A minibinder for aspartate phosphatase from Bacillus thuringiensis

Target sequence: MRHVSEVTKNNPNHFKAFFVEAYEYYKINDHNYTDQLIQKGLKLSNDFNNQEFQHRFKILKALNNKVPTLTLETSISEGITYFKQEKLWECVKEYADILALKFYEENNHNKASQYFYMSNTAQKNELEKGALK

Starting binder sequence: NEEEEEEEEEEEERLEKIKEALDEFLEKNGLEKYEVDLFLISNFDKKLVVVIFKNEKDKLHILVFPNITEDFPDKIKEKIEEIVKKENQ

All structures and changes in binding described here are computed predictions, not measurements.

1. What is the verdict on isoleucine in place of the binder's Val64? Prediction: unfavourable, with weaker binding than the starting design, which remains the running best. Val64, on the third strand, packs against the target's Tyr104 and Phe116. There may be little room for an extra carbon beside these rings, but the mutant cannot be placed confidently on the target.

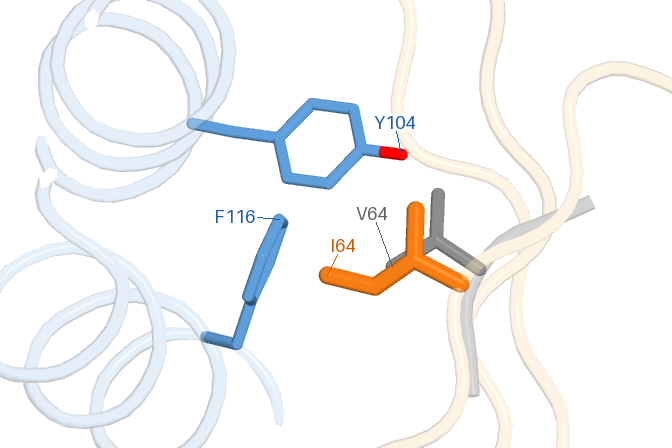
Isoleucine in place of binder Val64 beside the target's Tyr104 and Phe116, with the old side chain gray, the new one orange and target residues blue. Throughout, dashed lines are the polar contacts of just the one model drawn; only those that persist from model to model count as bonds in the text.

2. Would leucine in place of the binder's Lys46 likely compromise its hold on the target? Prediction: yes, it likely would. Lys46, on the second strand, lies against the target's Glu105 and forms a salt bridge with it. Uncharged leucine cannot make that pairing, which may explain the loss, though the mutant's pose is uncertain.

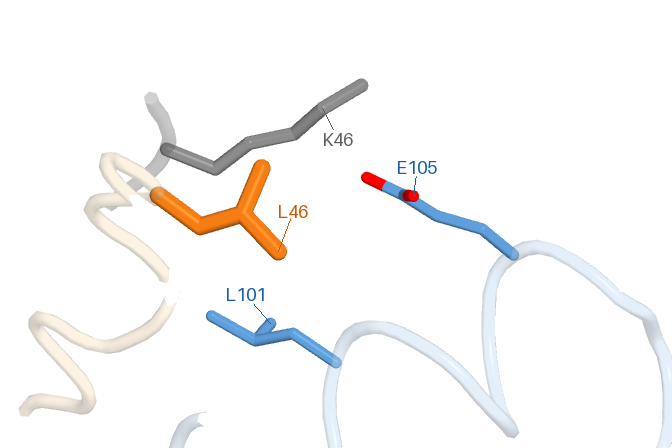
Leucine in place of binder Lys46, laid onto the earlier pose, with the target's Leu101 and Glu105.

3. Are threonine in place of Ser42 and arginine in place of Val64 tolerated in the binder without loss of affinity? Prediction: no, affinity is lost. Ser42, on the first strand, has no lasting target contact. Arginine plausibly brings too much length and charge to the spot beside the target's Tyr104 and Phe116, but no reliable pose emerges, and either mutation could contribute.

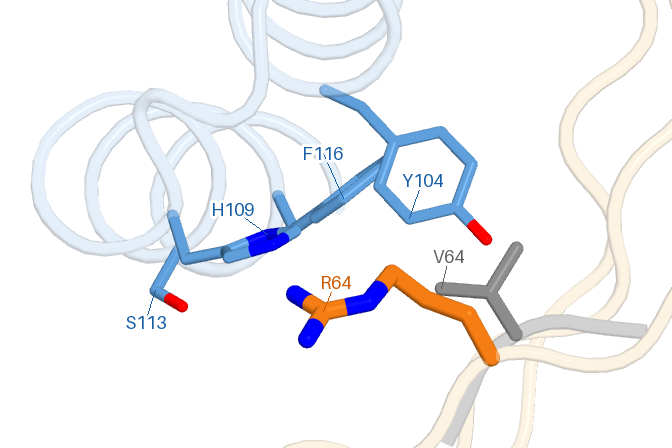
Arginine in place of binder Val64, with the target's Tyr104, His109, Ser113 and Phe116.

4. Would asparagine in place of Phe44, with phenylalanine in place of Lys54, tighten or loosen the binder's grip? Prediction: loosen it. The loop residue Phe44 rests on the target's Tyr23, Tyr26 and Lys27, while Lys54, on the second strand, only grazes the target's Tyr117. With two mutations and a doubtful pose, the cause stays open.

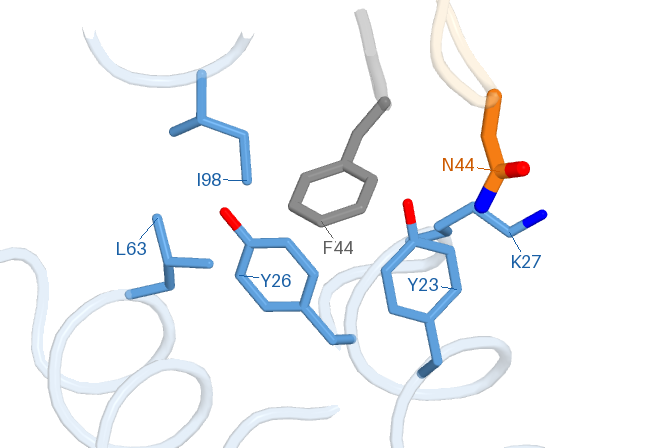
Asparagine in place of binder Phe44, laid onto the earlier pose, with the target's Tyr23, Tyr26 and Lys27.

5. Is lysine in place of Phe44, with isoleucine in place of Val64, expected to increase the binder's affinity? Prediction: no, a decrease is expected. The mutant loses the ring that meets the target's Tyr23, Tyr26 and Lys27, and its placement is unreliable. Isoleucine at 64 is already unfavourable alone, so this says little about the lysine.

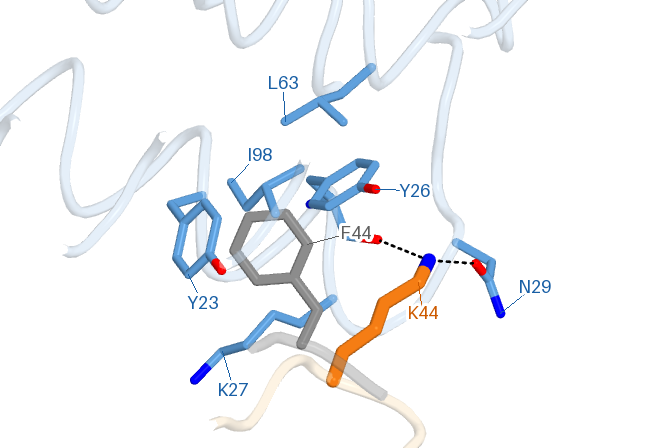
Lysine in place of binder Phe44, with the target's Tyr23, Tyr26 and Lys27.

6. How do aspartate in place of Phe44 and threonine in place of Ile62 alter the binder's interaction with the target? Prediction: they leave it about the same, and the running best stands. Asp44 makes no sustained target contact. On the third strand, Thr62 keeps isoleucine's packing against the target's Ser113 and Phe116 and adds a hydrogen bond to that serine. A gain may offset a loss, or Phe44 may matter less than its contacts suggest.

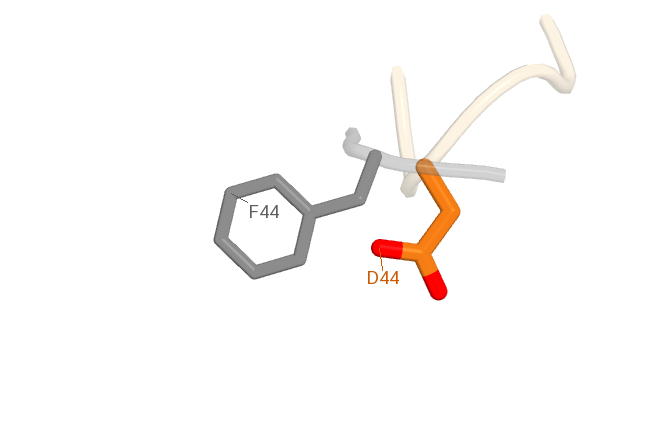
Aspartate in place of binder Phe44, with the old binder laid onto the new pose and no target residue close enough to draw.

7. What is the verdict on alanine in place of the binder's Ser42? Prediction: neutral, with binding essentially unchanged. Serine has no stable target contact, and alanine merely brushes the target's Leu101, so the hydroxyl seems dispensable. The binder's Phe44 also slips off the target's Tyr23 and Tyr26 at no evident cost. The mutation is not kept.

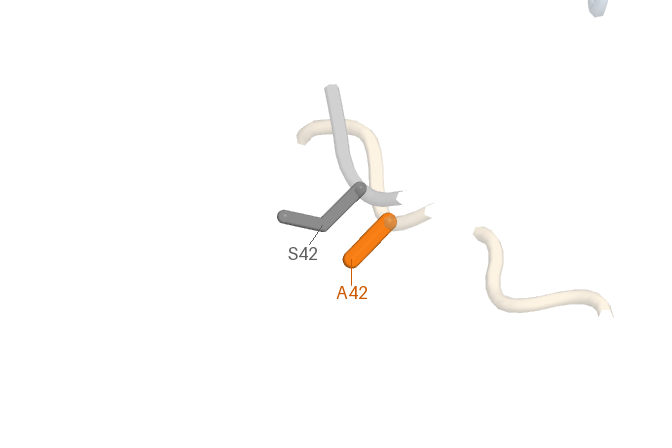
Alanine in place of binder Ser42, with no target residue near enough to draw.

8. Would histidine in place of the binder's Ile62 likely compromise its hold? Prediction: unlikely; the hold would probably tighten greatly, and this mutant becomes the running best. Isoleucine packs on the target's Ser113 and Phe116. Histidine keeps the Phe116 contact, reaches the target's Tyr104 and His109, and hydrogen-bonds to Ser113. Elsewhere, the binder's Leu60 gains contact with that serine, while its Lys46, Leu48 and Ile52 lose some packing. Since threonine also offers the hydrogen bond, a flat ring among aromatic neighbours may be the larger advantage.

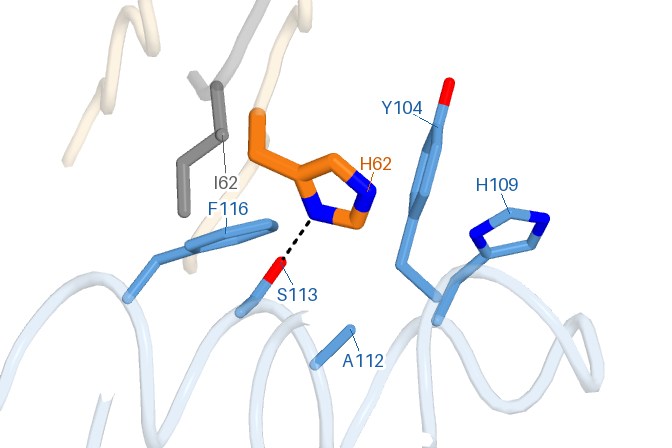
Histidine in place of binder Ile62, with the target's Tyr104, His109, Ser113 and Phe116.

9. Is arginine in place of the binder's Glu35 tolerated without loss of affinity? Prediction: no, much affinity is lost. Neither side chain at this first-strand position contacts the target steadily. However, the binder's Leu40 loses its backbone hydrogen bond to the target's Lys93, and its His62 leaves the target's Tyr104. The charge reversal may shift the binder indirectly, but the contacts do not show how.

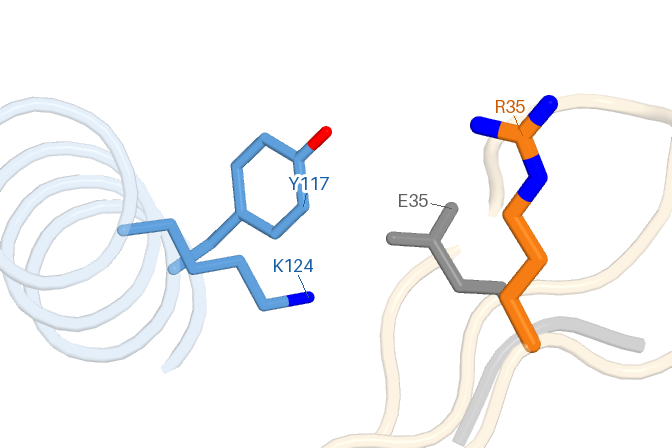
Arginine in place of binder Glu35, with the target's Tyr117 and Lys124.

10. Would glycine in place of the binder's Leu48 tighten or loosen its grip? Prediction: loosen it considerably. In the running best, this second-strand leucine only just reaches the target's Leu101. Glycine loses that touch, and the binder's Asn43 comes off Leu101 too. So large a cost for so little contact suggests a structural role, as glycine tends to destabilize strands.

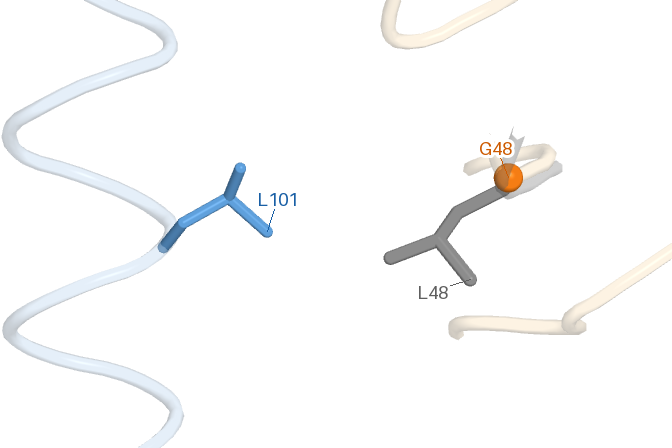
Glycine in place of binder Leu48, with the target's Leu101.

11. Is phenylalanine in place of the binder's Ile41 expected to increase affinity? Prediction: no, a large decrease is expected. From the first strand, Ile41 packs against the target's Asp97, Leu101 and Phe116; phenylalanine misses Leu101. The binder's Asn43 and Phe44 trade their contacts with the target's Leu101 and Lys27 for ones at Asp97 and Ile98, and the backbone hydrogen bond to the target's Lys93 disappears. The bulkier ring probably pushes the strand out of position.

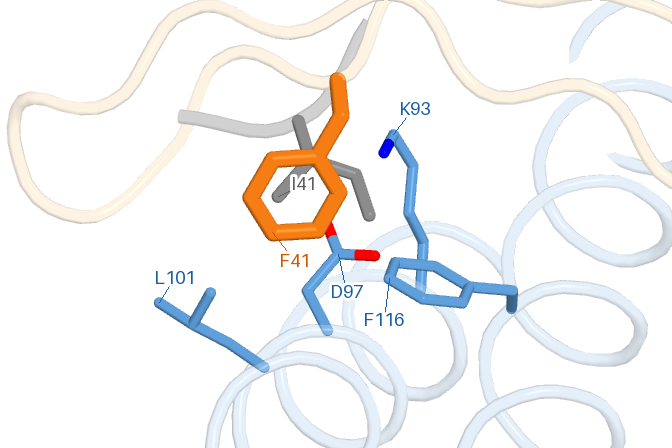
Phenylalanine in place of binder Ile41, with the target's Lys93, Asp97, Leu101 and Phe116.

12. How does tyrosine in place of the binder's Val50 alter the interaction? Prediction: the interaction is greatly diminished. Val50, on the second strand, sits against the target's Phe116. A large ring with a polar tip may not fit this hydrophobic spot, although there is no trustworthy pose to confirm it.

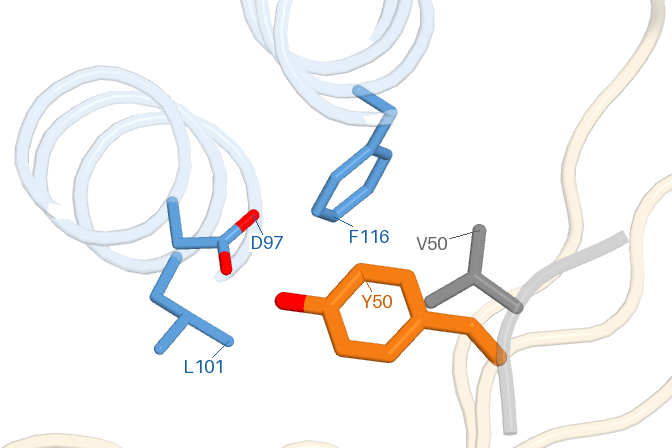
Tyrosine in place of binder Val50, with the target's Asp97, Leu101 and Phe116.

13. What is the verdict on alanine in place of the binder's Leu40? Prediction: unfavourable, with weaker binding. Both residues make the same backbone hydrogen bond from the first strand to the target's Lys93, so the contacts do not explain the loss. Leucine's side chain may help support the binder's own fold.

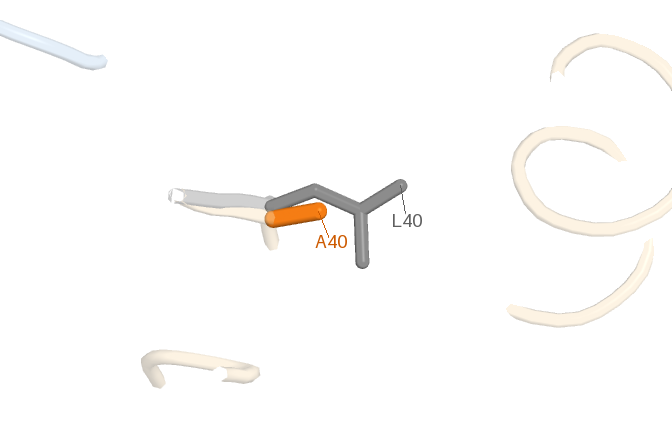
Alanine in place of binder Leu40, with no target residue within drawing distance.

14. Would leucine in place of the binder's Lys54 likely compromise its hold? Prediction: yes, and severely. In the running best, Lys54 both lies along the target's Tyr117 and hydrogen-bonds to it. Leucine is shorter, lacks a side-chain donor and scarcely meets the ring. The loss of reach and polarity is a likely cause, and fits the decline of the earlier mutant with phenylalanine here.

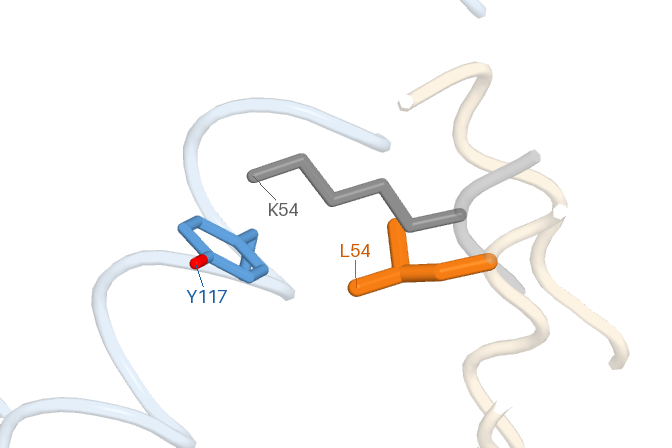
Leucine in place of binder Lys54, with the target's Tyr117.

15. Is lysine in place of the binder's Leu60 tolerated without loss of affinity? Prediction: yes, and affinity even improves, making this the running best, with His62 retained. Leucine in this loop packs on the target's Ser113 and Tyr117; lysine keeps only Tyr117. The binder's Ser42 gains a backbone hydrogen bond to the target's Asp97, and its Lys46 and Leu48 settle against the target's Leu101 and Tyr104, respectively. Meanwhile its His62 leaves the target's Tyr104 and His109. The benefit may come from this reseating of the sheet.

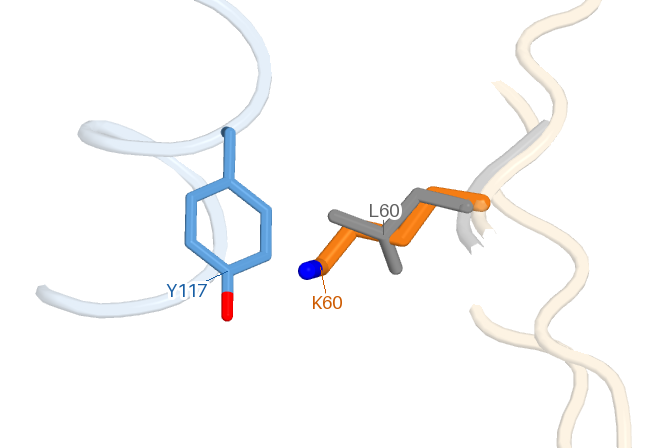
Lysine in place of binder Leu60, with the old binder laid onto the new pose and the target's Tyr117 drawn.

16. Would serine in place of the binder's Asp37 tighten or loosen its grip? Prediction: loosen it sharply. Asp37, on the first strand, forms a salt bridge with the target's Lys124. Serine instead hydrogen-bonds to the target's Asn120, from which the binder's Ile52 withdraws. A neutral hydrogen bond appears to be a poor substitute for the charge pair.

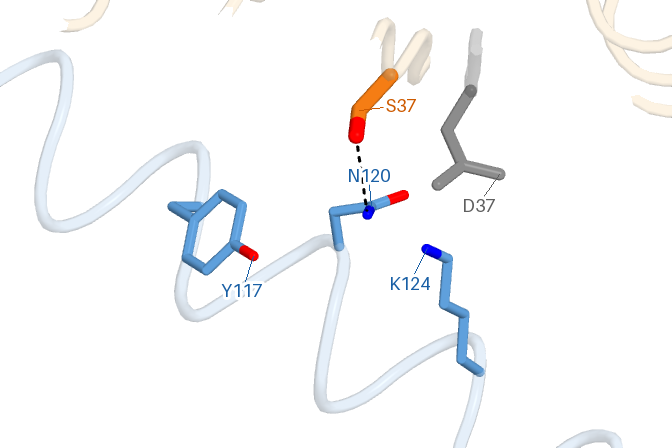
Serine in place of binder Asp37, with the target's Tyr117, Asn120 and Lys124.

17. Is lysine in place of Ser42, with phenylalanine in place of His62, expected to increase the binder's affinity? Prediction: yes, an increase is expected, and both mutations join Lys60 in the running best. Lys42 preserves the backbone hydrogen bond to the target's Asp97. Where His62 had come to pack only on the target's Ser113, Phe62 also covers Phe116 and Tyr117. The binder's Asn43 exchanges packing on the target's Leu101 for a hydrogen bond to its Tyr23. Broader aromatic contact is a plausible reason, but neither mutation is tested alone.

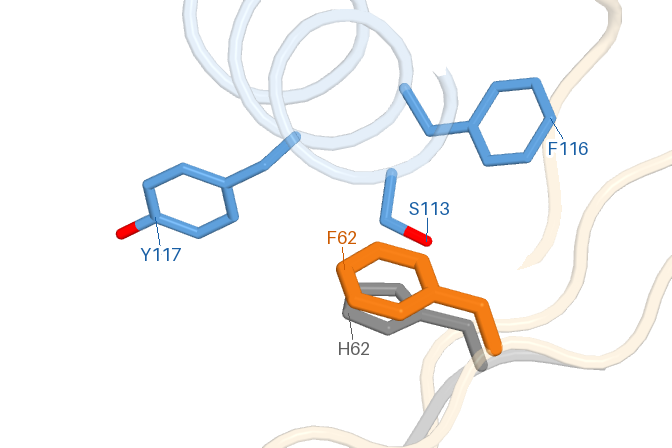
Phenylalanine in place of binder His62, with the target's Ser113, Phe116 and Tyr117.

18. How do glutamate in place of Asp37 and aspartate in place of Phe39 alter the binder's interaction with the target? Prediction: the interaction is much diminished. Asp37 now bonds to both the target's Asn120 and Lys124, while Phe39, on the same strand, packs against its Phe116 and Asn120. Glutamate keeps the charge but lengthens the reach, and aspartate puts a charge where a hydrophobic ring lay. Either could hurt, and the mutant's pose is too uncertain to tell.

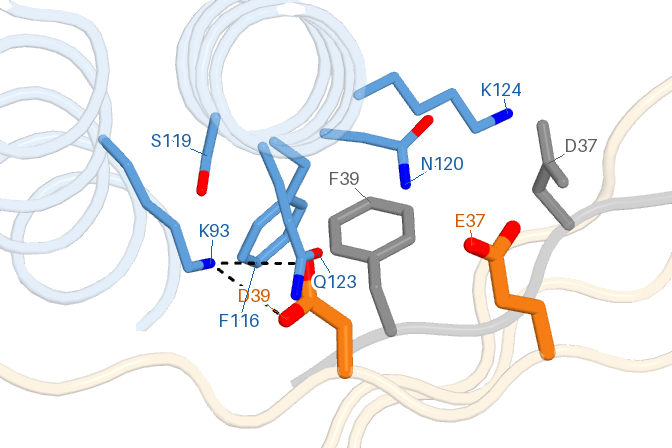
Glutamate in place of binder Asp37 and aspartate in place of Phe39, with the target's Phe116, Asn120 and Lys124.

The best design overall is mutant 17, which differs from the start by Lys42, Lys60 and Phe62. It has a confidently modelled interface and is predicted to bind far better than the starting design.

Final binder sequence: NEEEEEEEEEEEERLEKIKEALDEFLEKNGLEKYEVDLFLIKNFDKKLVVVIFKNEKDKKHFLVFPNITEDFPDKIKEKIEEIVKKENQ

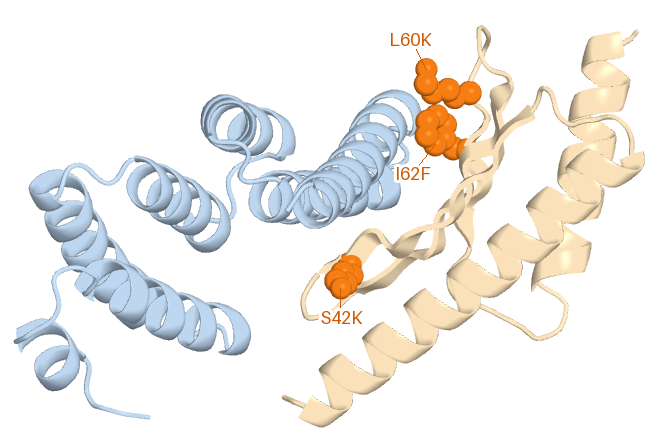
The final complex, with the target pale blue, the binder pale orange and the side chains that differ from the start as orange spheres.

The predictions favor a binder that lays a closely fitted hydrophobic sheet across the target's helices, centred on the target's Phe116 and flanked by its Leu101, Tyr104 and Tyr117. The binder's Phe39, Ile41, Leu48, Val50, Ile52, Phe62 and Val64 supply that surface. Binder position 62 does best with a ring, whereas 41, 50 and 64 favor their original branched side chains over the larger ones tried.

Around this patch, the predictions favor aspartate at binder position 37 for the target's Lys124, lysine at 46 for its Glu105, and lysine at 60 beside its Tyr117. The binder's backbone at 40 and 42 should stay within hydrogen-bonding reach of the target's Lys93 and Asp97. The need for a ring at binder position 44 is unsettled.

Besides overfilling the patch or removing its neighbouring salt bridges, the changes to avoid in the binder are arginine at 35, alanine at 40, glycine at 48 and leucine at 54. Each is predicted to weaken binding, even though the original side chains at 35, 40 and 54 make no steady target contact in the final model.